# An antibody Fv against a LAGLIDADG homing endonuclease domain

The target is a homing endonuclease LAGLIDADG domain-containing protein from unclassified Caudoviricetes, possibly a single domain of it: MERVIKTVSFFLKCQGAKDFSINQRNNILYVSCSDKKDAIRELYDFIRFDYNPYHKNVLIPTLKNDFLLSIEVKQ

The starting antibody, with its heavy (H:) and light (L:) chains each numbered sequentially, is: VH: EVQLQQSGPELVKPGASVKISCKASGYTFTMSKINWVKQSPEKSLEWIGEMLPMIDGTTYNQNFKAKATLTVDQSSSTAYMQLKSLTSEDSAVYYCARINIGYSSSRRFAMDVWGTGTTVTVSS VL: DIQMTQSPASLSASVGATVTITCRTSENINGKLAWYQQRQGKSPQLLVYAASNLEDGVPSRFSGSGSGTQYSLKINSLQSEDVARYYCQHADSITVTFGGGTQLEIK

Predicted structure:
């Protein structure tokens, strides 16, 4: 879980996001960002196309809206 | 200006190893994947593997798993490929190439910037 | 593994002609195909990504088309600087495959 949080935070910083939050509830991360347009959509694509292939698809992202993503961490 | 500058030509003996560098400039290095491609003297292109610096992740073509090792130094924005146990069949031009991951999903499958190329010649 | 068959292997045409290079795949690749130009002694350069999107700075006489298992690169109004070798390429998240290449010459 901690490694996933660090990766998500780093990705958002690289996109230029300055005001975002990552809130954990059980095995689910809720990631919100409103100060950088498209950052949540780009994070969703990064997980699906770039992260999961290297890590055996252990993350299940769900795009809630343009500003909110949930990431369920399996195993 | 986005650039991938590769190390110079290598003339090596059979059985030796070589390490090729690919230095990136003009963009955020961690927002890309670095691919390595072999071009034979017959001009065929073969994909060797891919490095995702953000997570230190690698994926290899099965045919190159025993031949190539991909590494990265994020602090210098440099990707490396080591080729070992060289034979004359490894004589080729080797390219690094970038796939950009920060802008568009349609661009995640195309190499928009190629390195300068490194000629490796394995002599008997 | 996806097999890619690029044709023709070589092509000769006059300045001003229209030429077409094709790439056929062993299975549906859903438009995940790129075209590259390599002039002699130079690195490859991206022409087209995602089957039909022209890379910035590429002349509009180049165009890509196709879907499913068949894709084409078209060059209208062929110019002398278009002498090069052309490659198609497919990639997904875990593999990359190149076509065999097409050598284009001016006659």

All structures and binding outcomes here are computed, and none has been tested by experiment.

## CDR-H2 and CDR-H3 around the target's Asp50 and Tyr54

Upon H:Thr59Arg, in CDR-H2, the complex is predicted to form more readily. Threonine only grazes the target's Tyr54, whereas the longer arginine lies against it, which plausibly explains the gain. H:Glu50 now also presses on that ring, and H:Phe109 meets the target's Phe49, although L:Ser93 loses a hydrogen bond to the Phe49 backbone. This variant becomes the current lead.

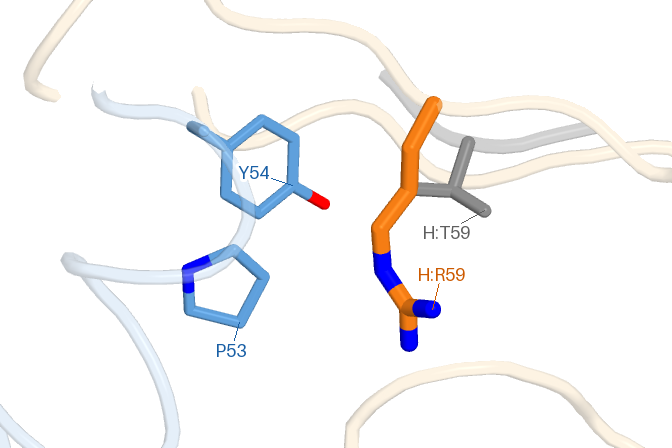
H:Thr59Arg beside the target's Pro53 and Tyr54, with the old side chain in gray, the new one in orange and target residues in blue. In every panel, a dashed line is a polar contact in that particular model; the text goes by what most predictions agree on, which may be fewer bonds.

If the current lead acquires H:Leu52Lys and H:Arg108Leu, the complex is expected to be far less stable. In the lead, H:Leu52 rests on the target's Tyr54, while H:Arg108 in CDR-H3 touches Phe49 and forms a salt bridge with Asp50. The variant has no reliable modelled placement. Either adding charge at a hydrophobic contact or removing the salt bridge could be responsible.

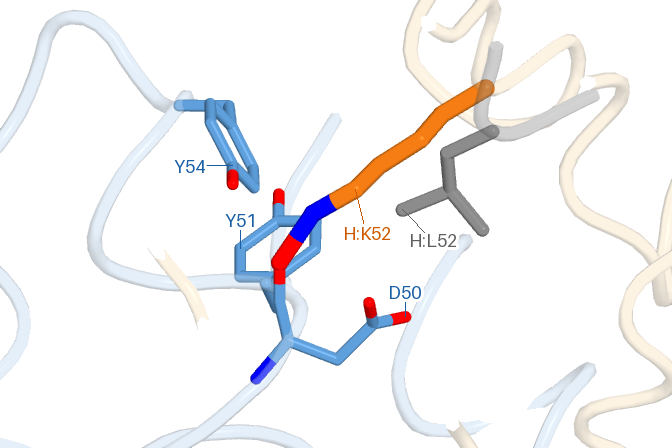
H:Leu52Lys with the target's Asp50, Tyr51 and Tyr54.

Following H:Ile101Gln and H:Gly102Asp, both in CDR-H3, predicted binding is greatly reduced. The isoleucine sits against the target's Phe46 and Asp50, and the glycine skims Gln15 and Glu42. Again the variant cannot be placed with confidence. Glutamine may suit the aromatic surface poorly, and aspartate may repel Glu42, but we cannot separate the two.

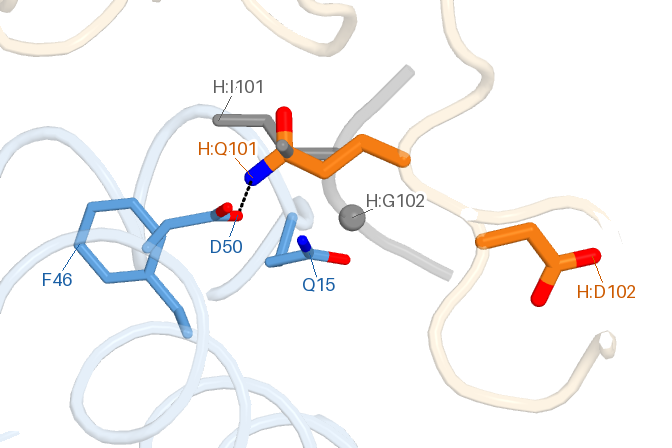
H:Ile101Gln and H:Gly102Asp with the target's Gln15, Phe46 and Asp50.

With H:Ile55Met in CDR-H2, computed affinity falls far below the current lead's. Methionine keeps isoleucine's contacts with the target's Tyr51 and Tyr54 and even reaches His55, but H:Glu50 stops packing against Tyr54. A compact, branched side chain may hold this patch together better than a flexible one.

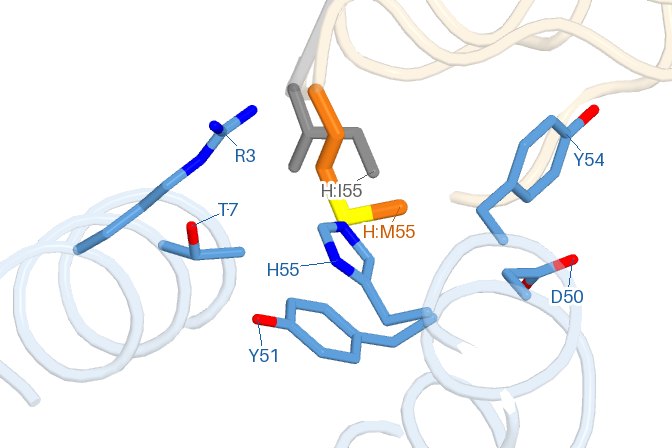
H:Ile55Met near the target's Thr7, Tyr51, Tyr54 and His55.

Introducing H:Leu52Val is predicted to lower binding sharply. The shorter valine still touches the target's Tyr54, and H:Arg59 gains a hydrogen bond to that residue, yet the H:Glu50 packing disappears again. Perhaps leucine's shape helps seat the ring among its neighbours.

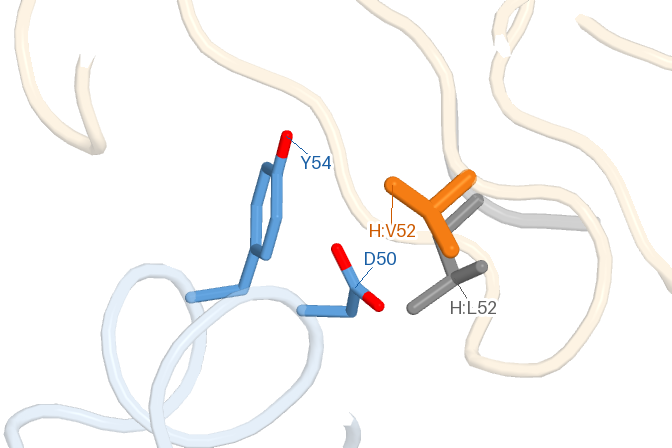
H:Leu52Val with the target's Asp50 and Tyr54.

H:Met54Leu, also in CDR-H2, weakens modelled binding. Both side chains contact the target's Phe10 and Phe46, and once more H:Glu50 loses its packing on Tyr54. Unbranched methionine may adapt better to the space beside these phenylalanines.

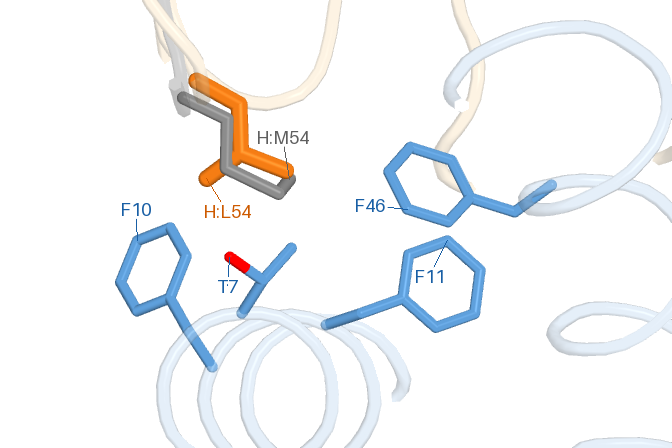
H:Met54Leu among the target's Thr7, Phe10, Phe11 and Phe46.

Upon H:Glu50Ile and H:Ile101Trp, the complex is predicted to form much less readily. Glutamate both packs and hydrogen-bonds with the target's Tyr54, which isoleucine hardly reaches. Tryptophan keeps the Phe46 contact and trades Asp50 for Phe11. H:Arg59 finds the backbone of the target's Pro53, while H:Phe109 leaves Phe49. The missing glutamate hydrogen bond and the added bulk are both plausible causes.

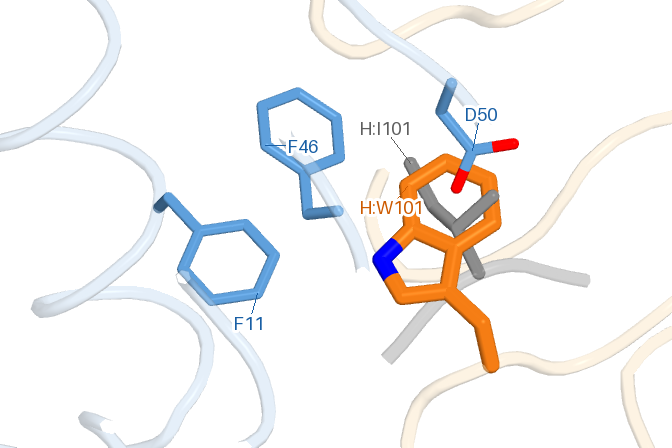
H:Ile101Trp with the target's Phe11, Phe46 and Asp50.

Given H:Leu52Ile, the complex is expected to be much less stable. Isoleucine keeps the contact with the target's Tyr54 and adds Asp50, but H:Met31 loses Phe11, H:Glu50 loses its Tyr54 packing, and H:Ile101 loses Asp50. Isoleucine and valine both branch close to the backbone, which suggests that this position needs leucine's shape as well as its hydrophobicity.

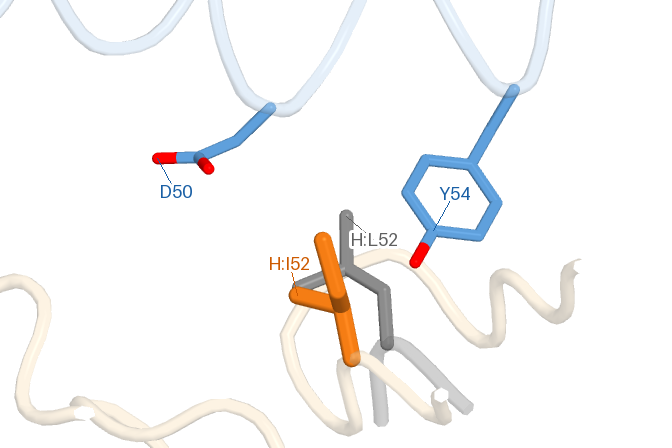
H:Leu52Ile beside the target's Asp50 and Tyr54.

## The tip of CDR-H3 and the flank of CDR-H2

Following H:Ser104Gly in CDR-H3, predicted binding is enhanced. Serine and glycine each only brush the target's Glu42, so the contacts do not explain the gain, though glycine might let the loop turn more easily. This variant, which retains H:Arg59, becomes the current lead.

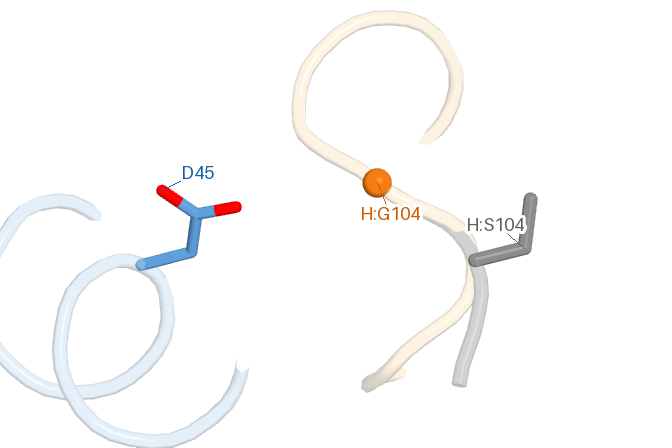
H:Ser104Gly near the target's Asp45.

With H:Thr58Val in CDR-H2, computed affinity roughly matches the current lead's. Swapping a hydroxyl for a methyl preserves the shape, and either residue makes only glancing contact with the target's Tyr54. The change is not carried forward.

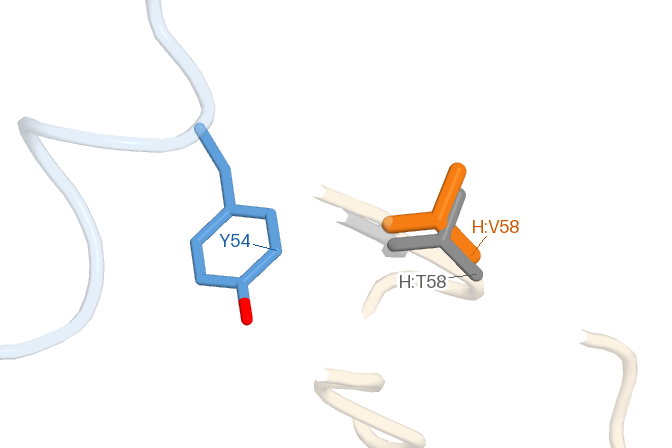
H:Thr58Val near the target's Tyr54.

Introducing H:Ser105Glu in CDR-H3 is expected to lower binding. Like serine, glutamate lies against the target's Phe49. Elsewhere H:Leu52 gains Asp50, but H:Phe109 loses Phe49 and H:Ile55 loses the lead's contact with Thr7. A larger, negative side chain may be unwelcome on a target helix that already carries Glu42, Asp45 and Asp50.

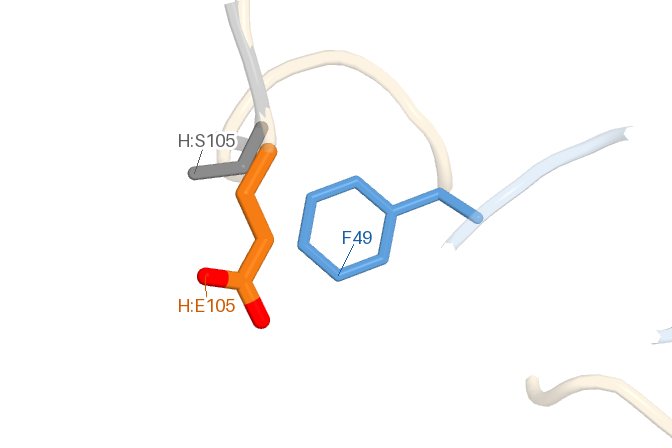
H:Ser105Glu against the target's Phe49.

H:Ile55Phe with H:Arg59Thr greatly weakens modelled binding. Phenylalanine keeps the target's Thr7 and Tyr51 and adds Phe46 and His55, but gives up Tyr54. Threonine scarcely reaches Tyr54, and H:Glu50 no longer packs there, although H:Leu52 picks up Asp50. Both changes loosen the hold on the same tyrosine, so neither can be singled out.

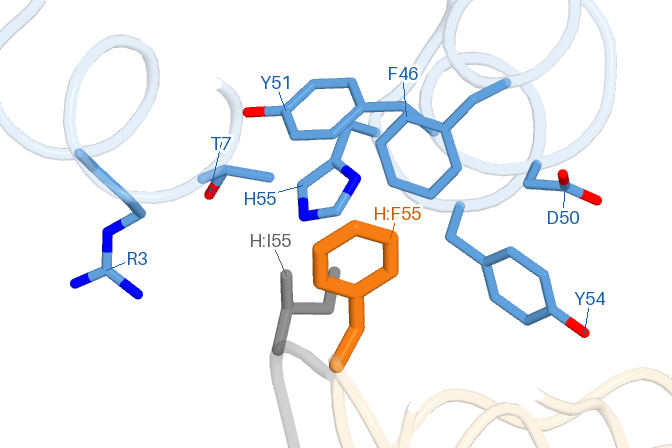
H:Ile55Phe near the target's Thr7, Phe46, Tyr51, Tyr54 and His55.

## CDR-H1, CDR-L3 and the rim around the target's Tyr54

Upon H:Met31Leu and H:Thr58Val, the complex is predicted to form about as readily as the current lead's. In CDR-H1, leucine reproduces methionine's contacts with the target's Phe11 and Cys14. Valine stays marginal to Tyr54, and H:Arg108 adds a salt bridge to Glu42. Since H:Thr58Val alone makes little difference, position 31 seems to accept either hydrophobic residue. Neither change is kept.

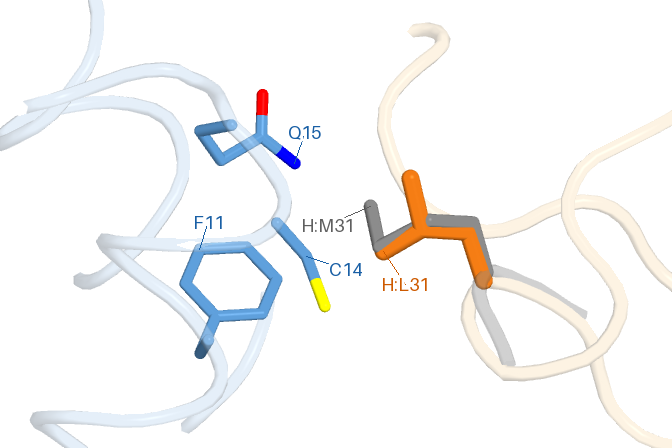
H:Met31Leu with the target's Phe11, Cys14 and Gln15.

If the current lead takes H:Arg59Thr alone, the complex is expected to be far less stable. Threonine does touch the target's Tyr54 here, but H:Glu50 loses its packing on that ring and H:Ile55 loses Thr7. New contacts do not compensate: H:Leu52 meets Asp50, the H:Gly104 backbone hydrogen-bonds to Glu42, and L:Ser93 regains the Phe49 backbone. Arginine thus appears to support the surrounding interface, and its removal could suffice to explain the loss seen alongside H:Ile55Phe.

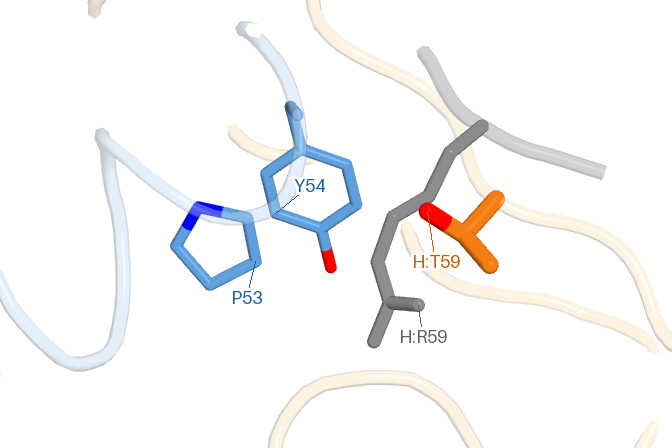
H:Arg59Thr beside the target's Pro53 and Tyr54.

Following H:Thr30Ala in CDR-H1 and L:Ala91Tyr in CDR-L3, predicted binding is enhanced. Alanine preserves threonine's contact with the target's Phe10, and neither residue at light-chain position 91 touches the target consistently. The contacts leave the gain unexplained, and we cannot credit either change alone. Both pass into the current lead.

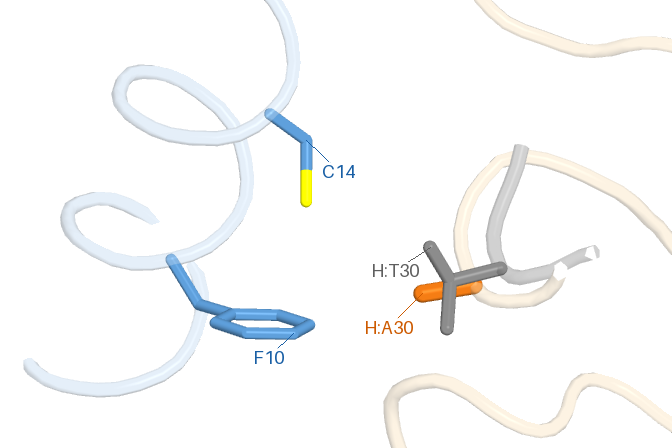
H:Thr30Ala with the target's Phe10 and Cys14.

With H:Gly57Trp in CDR-H2, computed affinity drops far below the current lead's. Glycine barely approaches the target's Tyr54, whereas tryptophan packs against it. L:Tyr91 gains a hydrogen bond to Tyr54, and H:Thr28 and H:Met54 reach Cys14. However, H:Leu52 loses Tyr54, and H:Glu50 loses both its packing and its hydrogen bond there. The large ring seems to displace the tyrosine's established partners.

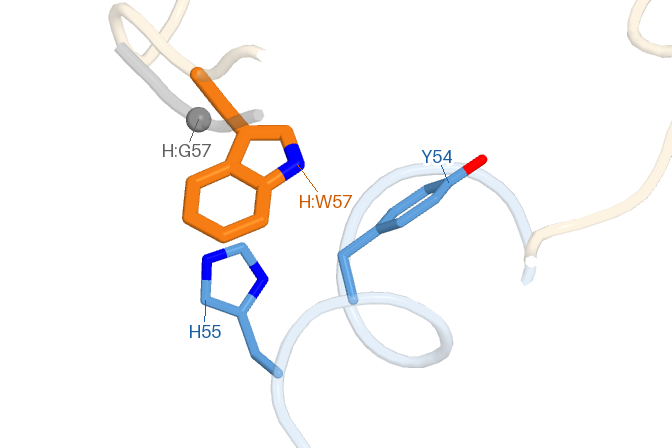
H:Gly57Trp beside the target's Tyr54 and His55.

## The interface as a whole

The best design overall carries H:Thr30Ala, H:Thr59Arg, H:Ser104Gly and L:Ala91Tyr. Its interface is modelled with confidence, and it is predicted to bind far better than the starting antibody.

Its sequence is: VH: EVQLQQSGPELVKPGASVKISCKASGYTFAMSKINWVKQSPEKSLEWIGEMLPMIDGTRYNQNFKAKATLTVDQSSSTAYMQLKSLTSEDSAVYYCARINIGYGSSRRFAMDVWGTGTTVTVSS VL: DIQMTQSPASLSASVGATVTITCRTSENINGKLAWYQQRQGKSPQLLVYAASNLEDGVPSRFSGSGSGTQYSLKINSLQSEDVARYYCQHYDSITVTFGGGTQLEIK

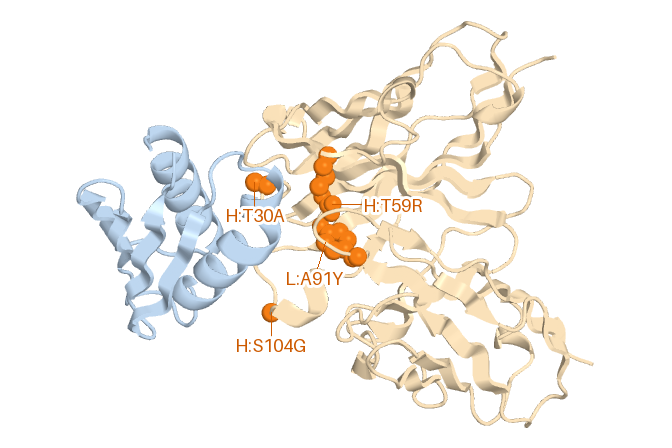
The final complex, with the target in pale blue, the binder in pale orange and side chains that differ from the start as orange spheres.

On this helical, aromatic surface, the predictions favor a close fit around the target's Tyr54. H:Glu50 supplies a hydrogen bond and packing, H:Leu52 and H:Ile55 supply specific hydrophobic shapes, and H:Arg59 supplies reach. Loss of the H:Glu50 packing recurs among variants predicted to bind less well, although it may be a symptom rather than the cause.

The target's Phe10, Phe11, Phe46 and Phe49 are met largely by hydrophobic side chains: flexible methionine at H:54, methionine or leucine at H:31, and H:Ile101 and H:Phe109. Its Asp50 pairs with the positive charges of H:Lys33 and H:Arg108, though neither is varied on its own. At the edges, glycine is preferred to serine at H:104, and H:58 accepts threonine or valine.

The predictions argue against bulk at H:57, glutamate at H:105, and even conservative hydrophobic swaps at H:52, H:54 and H:55. They favor preserving the fit around the target's Tyr54 over adding contacts that disturb it.